# Varying a nanobody against a bacterial response regulator receiver protein

The target is a bacterial response regulator receiver protein, from a family that relays signals through phosphorylation. The site studied here was a helical surface and an adjoining loop, where hydrophobic side chains lie among charged and polar ones.

Target sequence: MARIMIIDDSLVARMSLKACIPKDAGHELTEGNDGSVAIELYQSFKPDVTFMDLTMPGVDGIVALEAIRRLDPSARVIILTADIQRRTIERVTELGACAVVKKPPAKEAVLAELDKVLADGTKP

Starting nanobody sequence: EVQLVESGGGLVQPGRSLTLSCAASGFAVDDFLMGWYRQAPGKQRELVAAIFPRATSYADSVKGRFTISRDNAKNSIYLQMNSLRPEDTALYYCAAMDIRTTKRYWGQGTQVTVSS

Predicted starting complex, target first:
């Protein structure tokens, strides 16, 4: 059971990601549609894991990632992106992302990342 | 007290450049999420660019033309606006958000008018 935050400006993308997450596992979910909302929700919701899109019309995922990691150095943020270029992956990894998942996300990839978070149940 | 003071706006011909400046006081510009917003008449205020220490983001309409930057020694942020278009005409605001409290602060704005 985890507290899961989903940040993407697209309703369809958020619905698709939610469909990958087991509903009967007792997870608590919250959603946001840009990076500044992500920063606000991070503090109020206190997620165990955040799935966050990079490209959003407001404050984007890169800026939000750096802000969240500044607020909580142990934050577990999984970046969702259609752009899997090496430079992009290196950039977000340097900022502290746990993983990068290609959009549209496969259910197996989402579950694999969620299982890693649950298995690593304590943070430093 | 937090204060943000914009400067550098003006009337400019299409295709030309301007640099906007925002001097901050009451906080260090690398501690807050800093940004530039703009509002054209009859439109909603929109984010143009944001910076938080090392990361930047831009509205699609300005990517490749505008650059946000920060000078910690002058406690200021800048917006370099190249290849200006009439649709860039707006009141430009400097903004700051304290990421810990999410409180937002706004400048008074500086007008940019792009016209022949």
């Amino acid at each position: 059971m985890a507290r899961i935050m989903i940040i993407d400006d697209s309703l369809v993308a958020r619905m698709s990601l939610k469909a990958c997450i087991p509903k009967d596992a007792g997870h608590e979910l919250t959603e946001g549609n840009d990076g500044s909302v992500a920063i606000e929700l991070y503090q109020s919701f206190k997620p165990d894991v955040t799935f966050m899109d990079l490209t959003m019309p407001g404050v984007d995922g890169i800026v939000a990632l750096e802000a969240i990691r500044r607020l909580d150095p142990s934050a577990r943020v999984i970046i969702l992106t259609a752009d899997i270029q090496r430079r992009t992956i290196e950039r977000v990894t340097e900022l502290g992302a746990c993983a990068v998942v290609k959009k549209p996300p496969a259910k197996e990839a989402v579950l694999a990342e969620l299982d890693k978070v649950l298995a690593d149940g304590t943070k430093p | 007290e937090v204060q943000l003071v914009e400067s550098g706006g003006g009337l400019v011909q299409p295709g030309r450049s301007l640099t906007l400046s925002c001097a901050a006081s009451g906080f260090a510009v690398d501690d807050f999420l800093m940004g530039w917003y703009r509002q054209a008449p009859g439109k909603q205020r929109e984010l143009v660019a944001a910076i938080f220490p090392r990361a930047t983001s831009y509205a699609d309409s300005v990517k490749g033309r505008f650059t946000i930057s920060r000078d910690n020694a002058k406690n200021s942020i800048y917006l370099q606006m190249n290849s200006l278009r009439p649709e860039d005409t707006a009141l430009y605001y400097c903004a700051a958000m304290d990421i810990r409290t999410t409180k937002r602060y706004w400048g008074q704005g500086t007008q940019v008018t792009v016209s022949s």

Numbering is sequential along each chain and follows no antibody scheme. All structures and effects on binding were computed, not measured in experiments. Each variant was made from, and compared with, the best design so far, called the template.

## Thr102Lys

The predicted consequence of Thr102Lys, in CDR3, was a loss in complex formation. The threonine had rested against target Glu40. Lysine might seem a natural partner for that acid, but the variant could not be placed reliably on the target, so no contacts explain the loss.

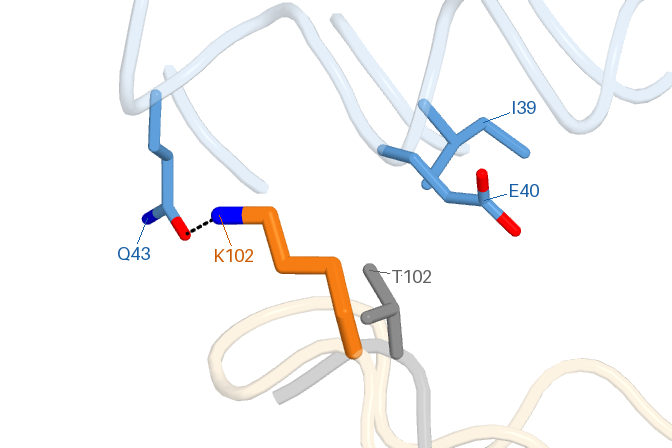
Thr102Lys, with the old side chain in gray, the new one in orange, and target Ile39, Glu40 and Gln43 in blue. These views use one predicted model apiece and draw its polar contacts as dashes; the text follows the consensus of the predictions, so the two can differ.

## Met97Val

Predicted affinity after Met97Val stood far below that of the template. This CDR3 methionine had packed against target Ile39, and with valine the binding mode became uncertain. Both are hydrophobic, but the short, branched valine probably could not reach as far.

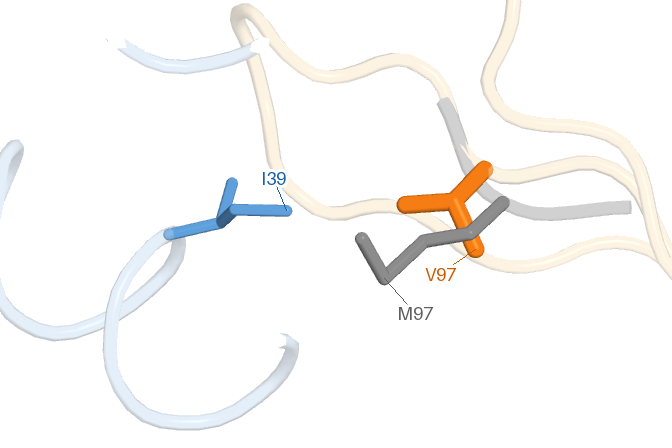
Met97Val beside target Ile39.

## Phe52Gln

With Phe52Gln, in CDR2, modelled binding worsened sharply. The ring had lain against target Glu66, Ala67 and Arg70, whereas glutamine yielded no dependable complex. Even charged residues offer nonpolar surface along their carbon stems, and a polar amide may have covered it poorly.

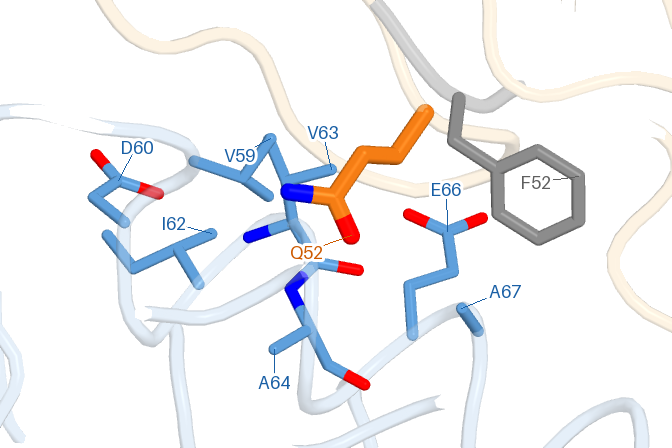
Phe52Gln, overlaid on the template's pose, near target Val63, Glu66 and Ala67.

## Ala55Thr

Ala55Thr, in CDR2, made essentially no difference to predicted complex formation. Threonine kept alanine's packing against target Ile62 and Val63, while at target Glu66 a hydrogen bond replaced the earlier packing and backbone bond. Binder Arg54 also lost its backbone bond to that glutamate. A slightly larger residue seemed tolerable, but the template kept alanine.

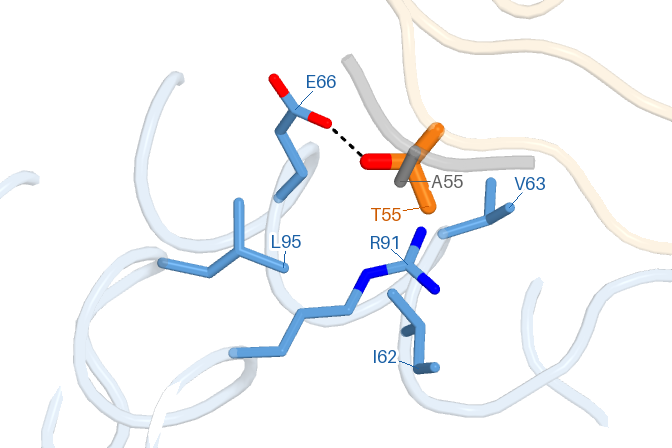
Ala55Thr among target Ile62, Val63 and Glu66.

## Ser57Phe

Computed affinity after Ser57Phe fell below the template's. This CDR2 serine had touched Asp60 in the target's loop, and phenylalanine left the nanobody's placement in doubt. A ring without a hydrogen-bonding group may be a poor neighbour for an acid and exposed backbone.

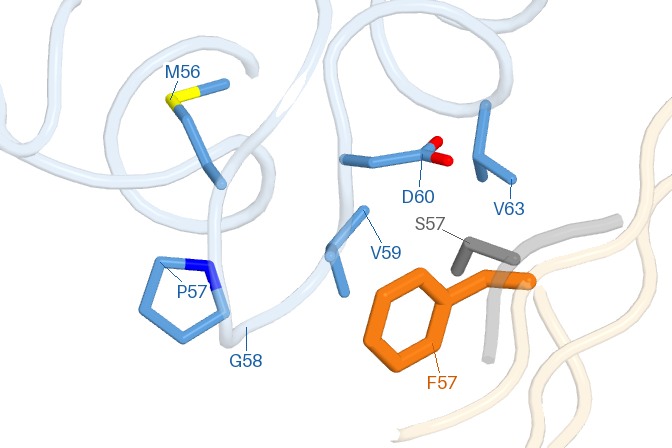
Ser57Phe beside target Gly58, Val59 and Asp60.

## Phe52His

Phe52His made predicted binding much worse. No trustworthy arrangement emerged to replace phenylalanine's contacts with target Glu66, Ala67 and Arg70. Histidine is aromatic but smaller and more polar, which suggested that a ring alone was not enough.

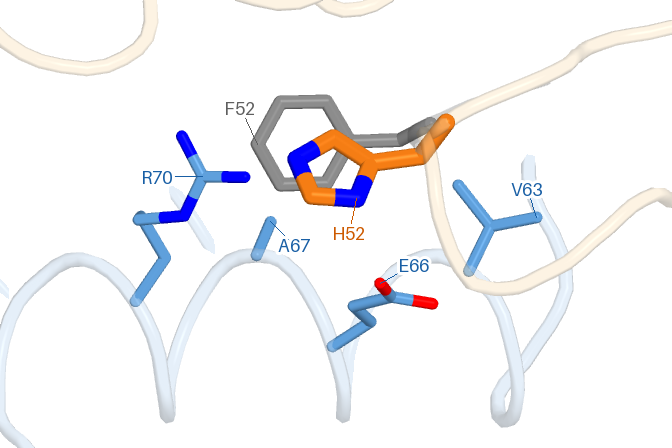
Phe52His, superimposed on the template's pose, with target Val63, Glu66, Ala67 and Arg70.

## Leu33Trp

Leu33Trp, in CDR1, brought a large loss in modelled complex formation. Leucine had met target Val59 and Val63, matching aliphatic surface with aliphatic surface. Tryptophan gave no reliable structure of the complex, perhaps because its double ring needed more room.

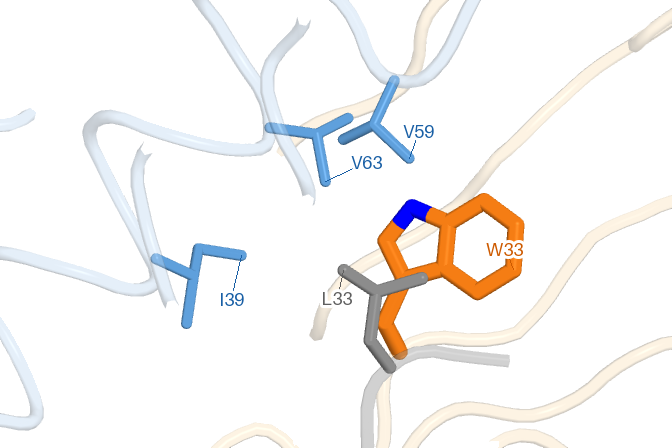
Leu33Trp near target Ile39, Val59 and Val63.

## Ser57Arg

Expected affinity after Ser57Arg was lower than the template's. Serine's contact with target Asp60 gave way to an uncertain binding mode. Arginine can pair with aspartate, but a nearby opposite charge does not guarantee that a long side chain will find a workable geometry.

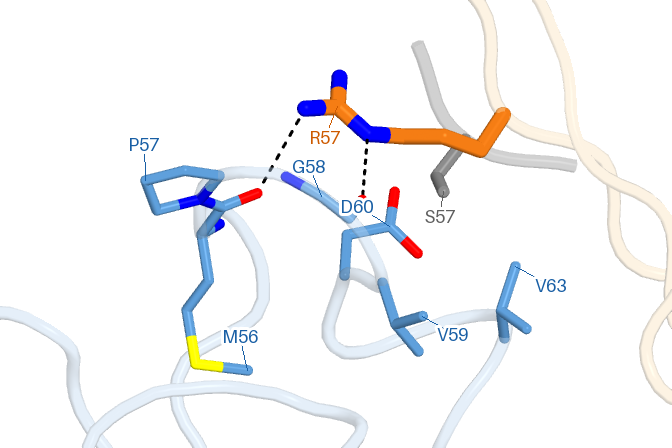
Ser57Arg alongside target Gly58, Val59 and Asp60.

## Leu33Phe

With Leu33Phe, computed binding deteriorated greatly. Leucine's fit against target Val59 and Val63 was again replaced by a complex too uncertain to interpret. Together with tryptophan, this suggested that these valines accommodated bulky, rigid rings poorly, however hydrophobic.

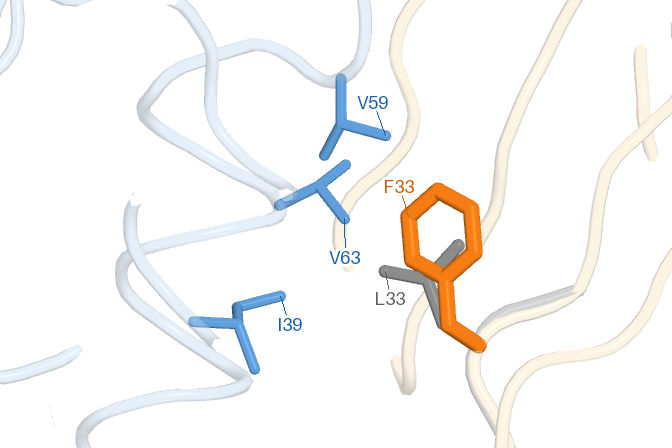
Leu33Phe, placed in the template's pose, with target Ile39, Val59 and Val63.

## Ser57Tyr

Ser57Tyr left predicted complex formation about the same. Tyrosine kept the contact with target Asp60, leaned against target Gly58 and hydrogen-bonded to that glycine's backbone, which may explain why it fared better than phenylalanine. Elsewhere, binder Arg54 gained contact with target Leu95, while binder Arg104 lost its salt bridge to target Glu40. The template kept serine.

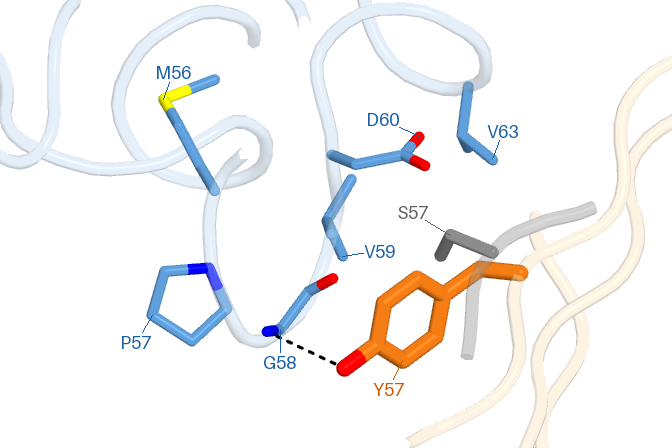
Ser57Tyr next to target Gly58, Val59 and Asp60.

## Ile99Met

Modelled affinity after Ile99Met, in CDR3, stood below the template's. Isoleucine had nestled among target Ile39, Ala67, Arg70 and Leu71, with a backbone hydrogen bond to target Gln43. The methionine variant could not be positioned with confidence. Its flexible chain may have filled that space less well than a compact, branched one.

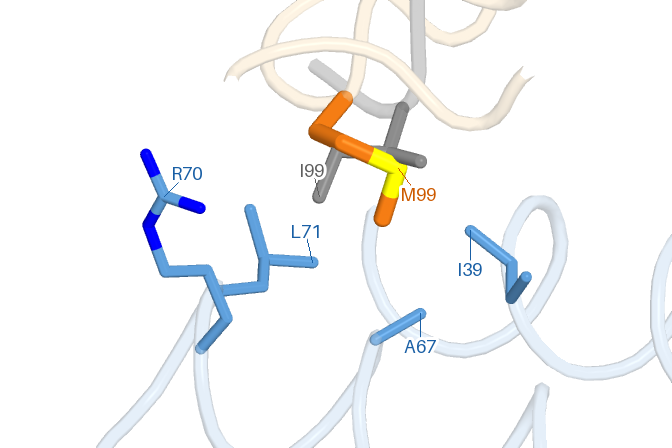
Ile99Met amid target Ile39, Ala67, Arg70 and Leu71.

## Pro53Gly

The predicted consequence of Pro53Gly, in CDR2, was a large gain in complex formation. Proline had pressed against target Glu66, whereas glycine only grazed target Glu66 and Arg70. Neighbouring binder Arg54 switched its salt bridge from target Glu66 to Glu94.

Because direct contact shrank, the benefit plausibly came from the backbone: proline restricts its angles, while glycine allows a loop more ways to settle. Gly53 was carried forward in the new template.

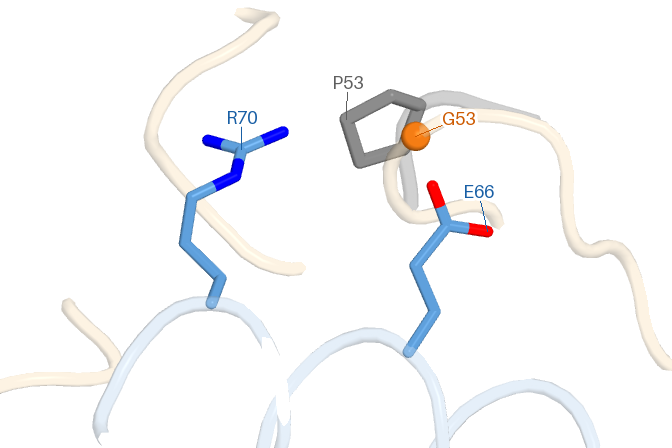
Pro53Gly beside target Glu66 and Arg70.

## Ala55Tyr

Computed affinity after Ala55Tyr dropped below that of the new template. Tyrosine still touched target Ile62 and Glu66 and reached target Arg91 and Leu95, but it gave up alanine's contact with target Val63 and the backbone hydrogen bond to Glu66. The extra reach apparently did not repay the loss of a close fit.

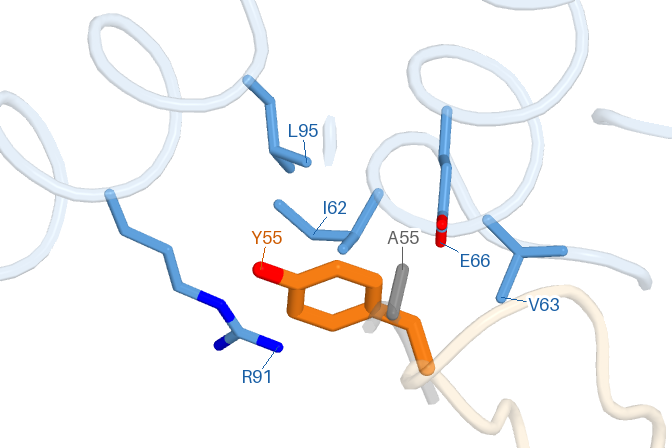
Ala55Tyr with target Ile62, Val63, Glu66, Arg91 and Leu95.

## Phe52Leu

With Phe52Leu, predicted binding held. Leucine covered target Glu66, Ala67 and Arg70 as phenylalanine had, although, among other shifts, binder Arg54 and Ala55 lost their backbone hydrogen bonds to target Glu66. Set against glutamine and histidine, this implied that nonpolar character mattered more than aromaticity. Phenylalanine stayed in the template.

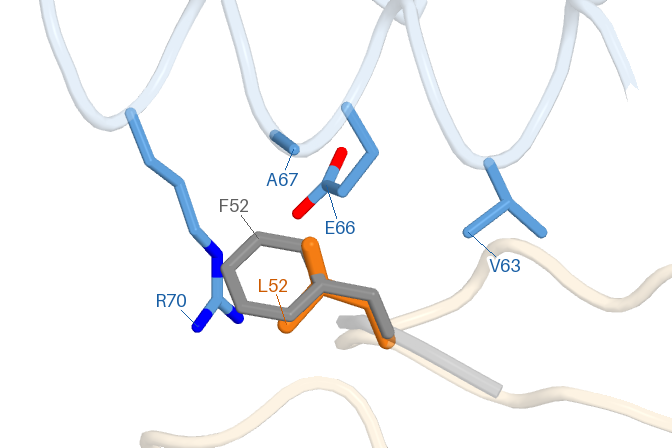
Phe52Leu near target Val63, Glu66, Ala67 and Arg70.

## Ser57Asn

Ser57Asn produced a gain in modelled complex formation. Where serine had simply touched target Asp60, asparagine hydrogen-bonded to the backbone of target Gly58 and Asp60 and packed against target Asp60 and Val63. Its short amide, both donor and acceptor, seemed well matched to the loop.

Elsewhere, binder Ile99 regained a backbone bond to target Gln43, and binder Ala55 lost its own to target Glu66. Asn57 joined Gly53 in the template.

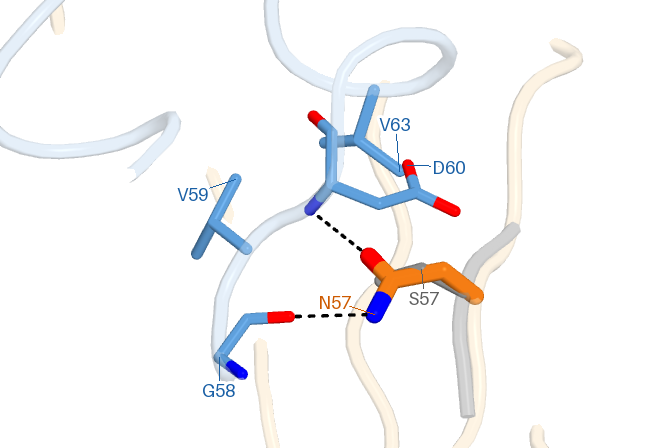
Ser57Asn beside target Gly58, Val59, Asp60 and Val63.

## Thr56Phe

Expected affinity after Thr56Phe, in CDR2, stood above the template's. Threonine had only brushed target Asp60 and Val63, and phenylalanine merely skimmed Val63. Binder Arg54 even lost its salt bridge to target Glu94, and binder Arg104 its hydrogen bond to target Ser36. The contacts did not explain the gain. Phe56 was carried forward.

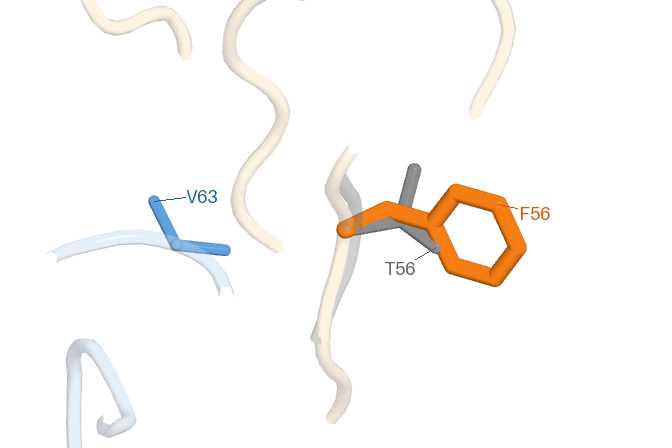
Thr56Phe near target Val63.

## Asn57Ser

With Asn57Ser, which restored the starting residue, computed binding worsened. Serine retained only the packing against target Asp60, giving up the bonds to the loop backbone and the contact with target Val63. Binder Arg104 also traded its salt bridge to target Glu40 for a hydrogen bond to target Ser36. The reversal supported asparagine's value with Phe56 present.

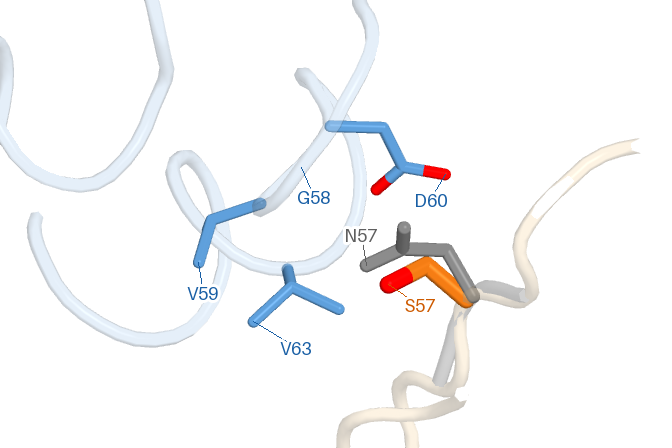
Asn57Ser with target Gly58, Val59, Asp60 and Val63.

## Asn57Tyr

Asn57Tyr caused a large loss in predicted complex formation. Tyrosine lay against target Gly58 and Asp60 and bonded to the glycine's backbone, but lacked asparagine's bond to the Asp60 backbone and its contact with target Val63. Binder Arg104 made the same trade as in the preceding variant.

Tyrosine had matched serine in the starting design yet fell further here. The contacts did not settle why, though the altered CDR2 may have mattered.

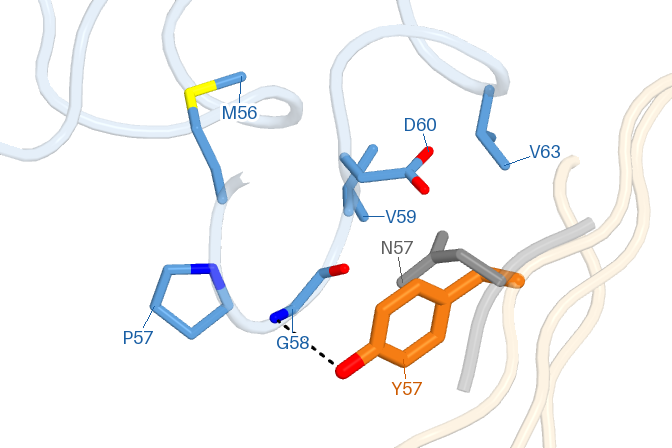
Asn57Tyr alongside target Gly58, Val59, Asp60 and Val63.

## The design with Pro53Gly, Thr56Phe and Ser57Asn

The highest-ranked design combined these three CDR2 edits, and its predicted binding was far better than that of the starting nanobody. Its interface was modelled with confidence.

Final nanobody sequence: EVQLVESGGGLVQPGRSLTLSCAASGFAVDDFLMGWYRQAPGKQRELVAAIFGRAFNYADSVKGRFTISRDNAKNSIYLQMNSLRPEDTALYYCAAMDIRTTKRYWGQGTQVTVSS

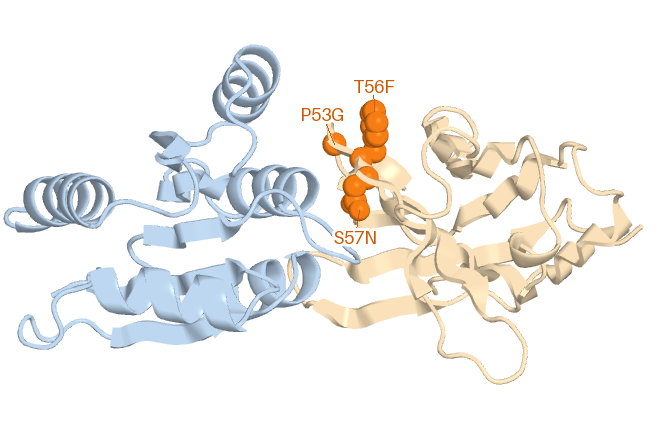
The whole final complex, with the target in pale blue, the nanobody in pale orange, and the side chains that differ from the start as orange spheres.

## What this target wants from a binder

The predictions favored a hydrophobic centre with closely fitted side chains. Binder Leu33 met target Val59 and Val63, the long binder Met97 reached target Ile39, and the branched binder Ile99 lay against target Ile39, Arg70 and Leu71. Binder position 52 did best with a nonpolar residue, phenylalanine or leucine, over target Glu66, Ala67 and Arg70.

Elsewhere in CDR2, they favored glycine at 53, a small residue at 55, and asparagine at 57 to hydrogen-bond with the target's loop backbone. Phenylalanine at 56 was preferred to threonine for unclear reasons.

In the final model, binder Arg54 and Arg104 formed salt bridges with target Glu66 and Glu40 respectively, binder Arg100 made a backbone bond to target Gln43, and framework Leu47 rested against target Gly58 and Val59. These binder positions were never varied, so their preferences remain untested.

The predictions argued against large rings at binder positions 33 and 55, polar residues at 52, valine at 97, methionine at 99, and replacing Asn57 with serine or a bulky residue. They also disfavored lysine at 102 and arginine at 57, even though each put a positive charge at a position facing a target acid.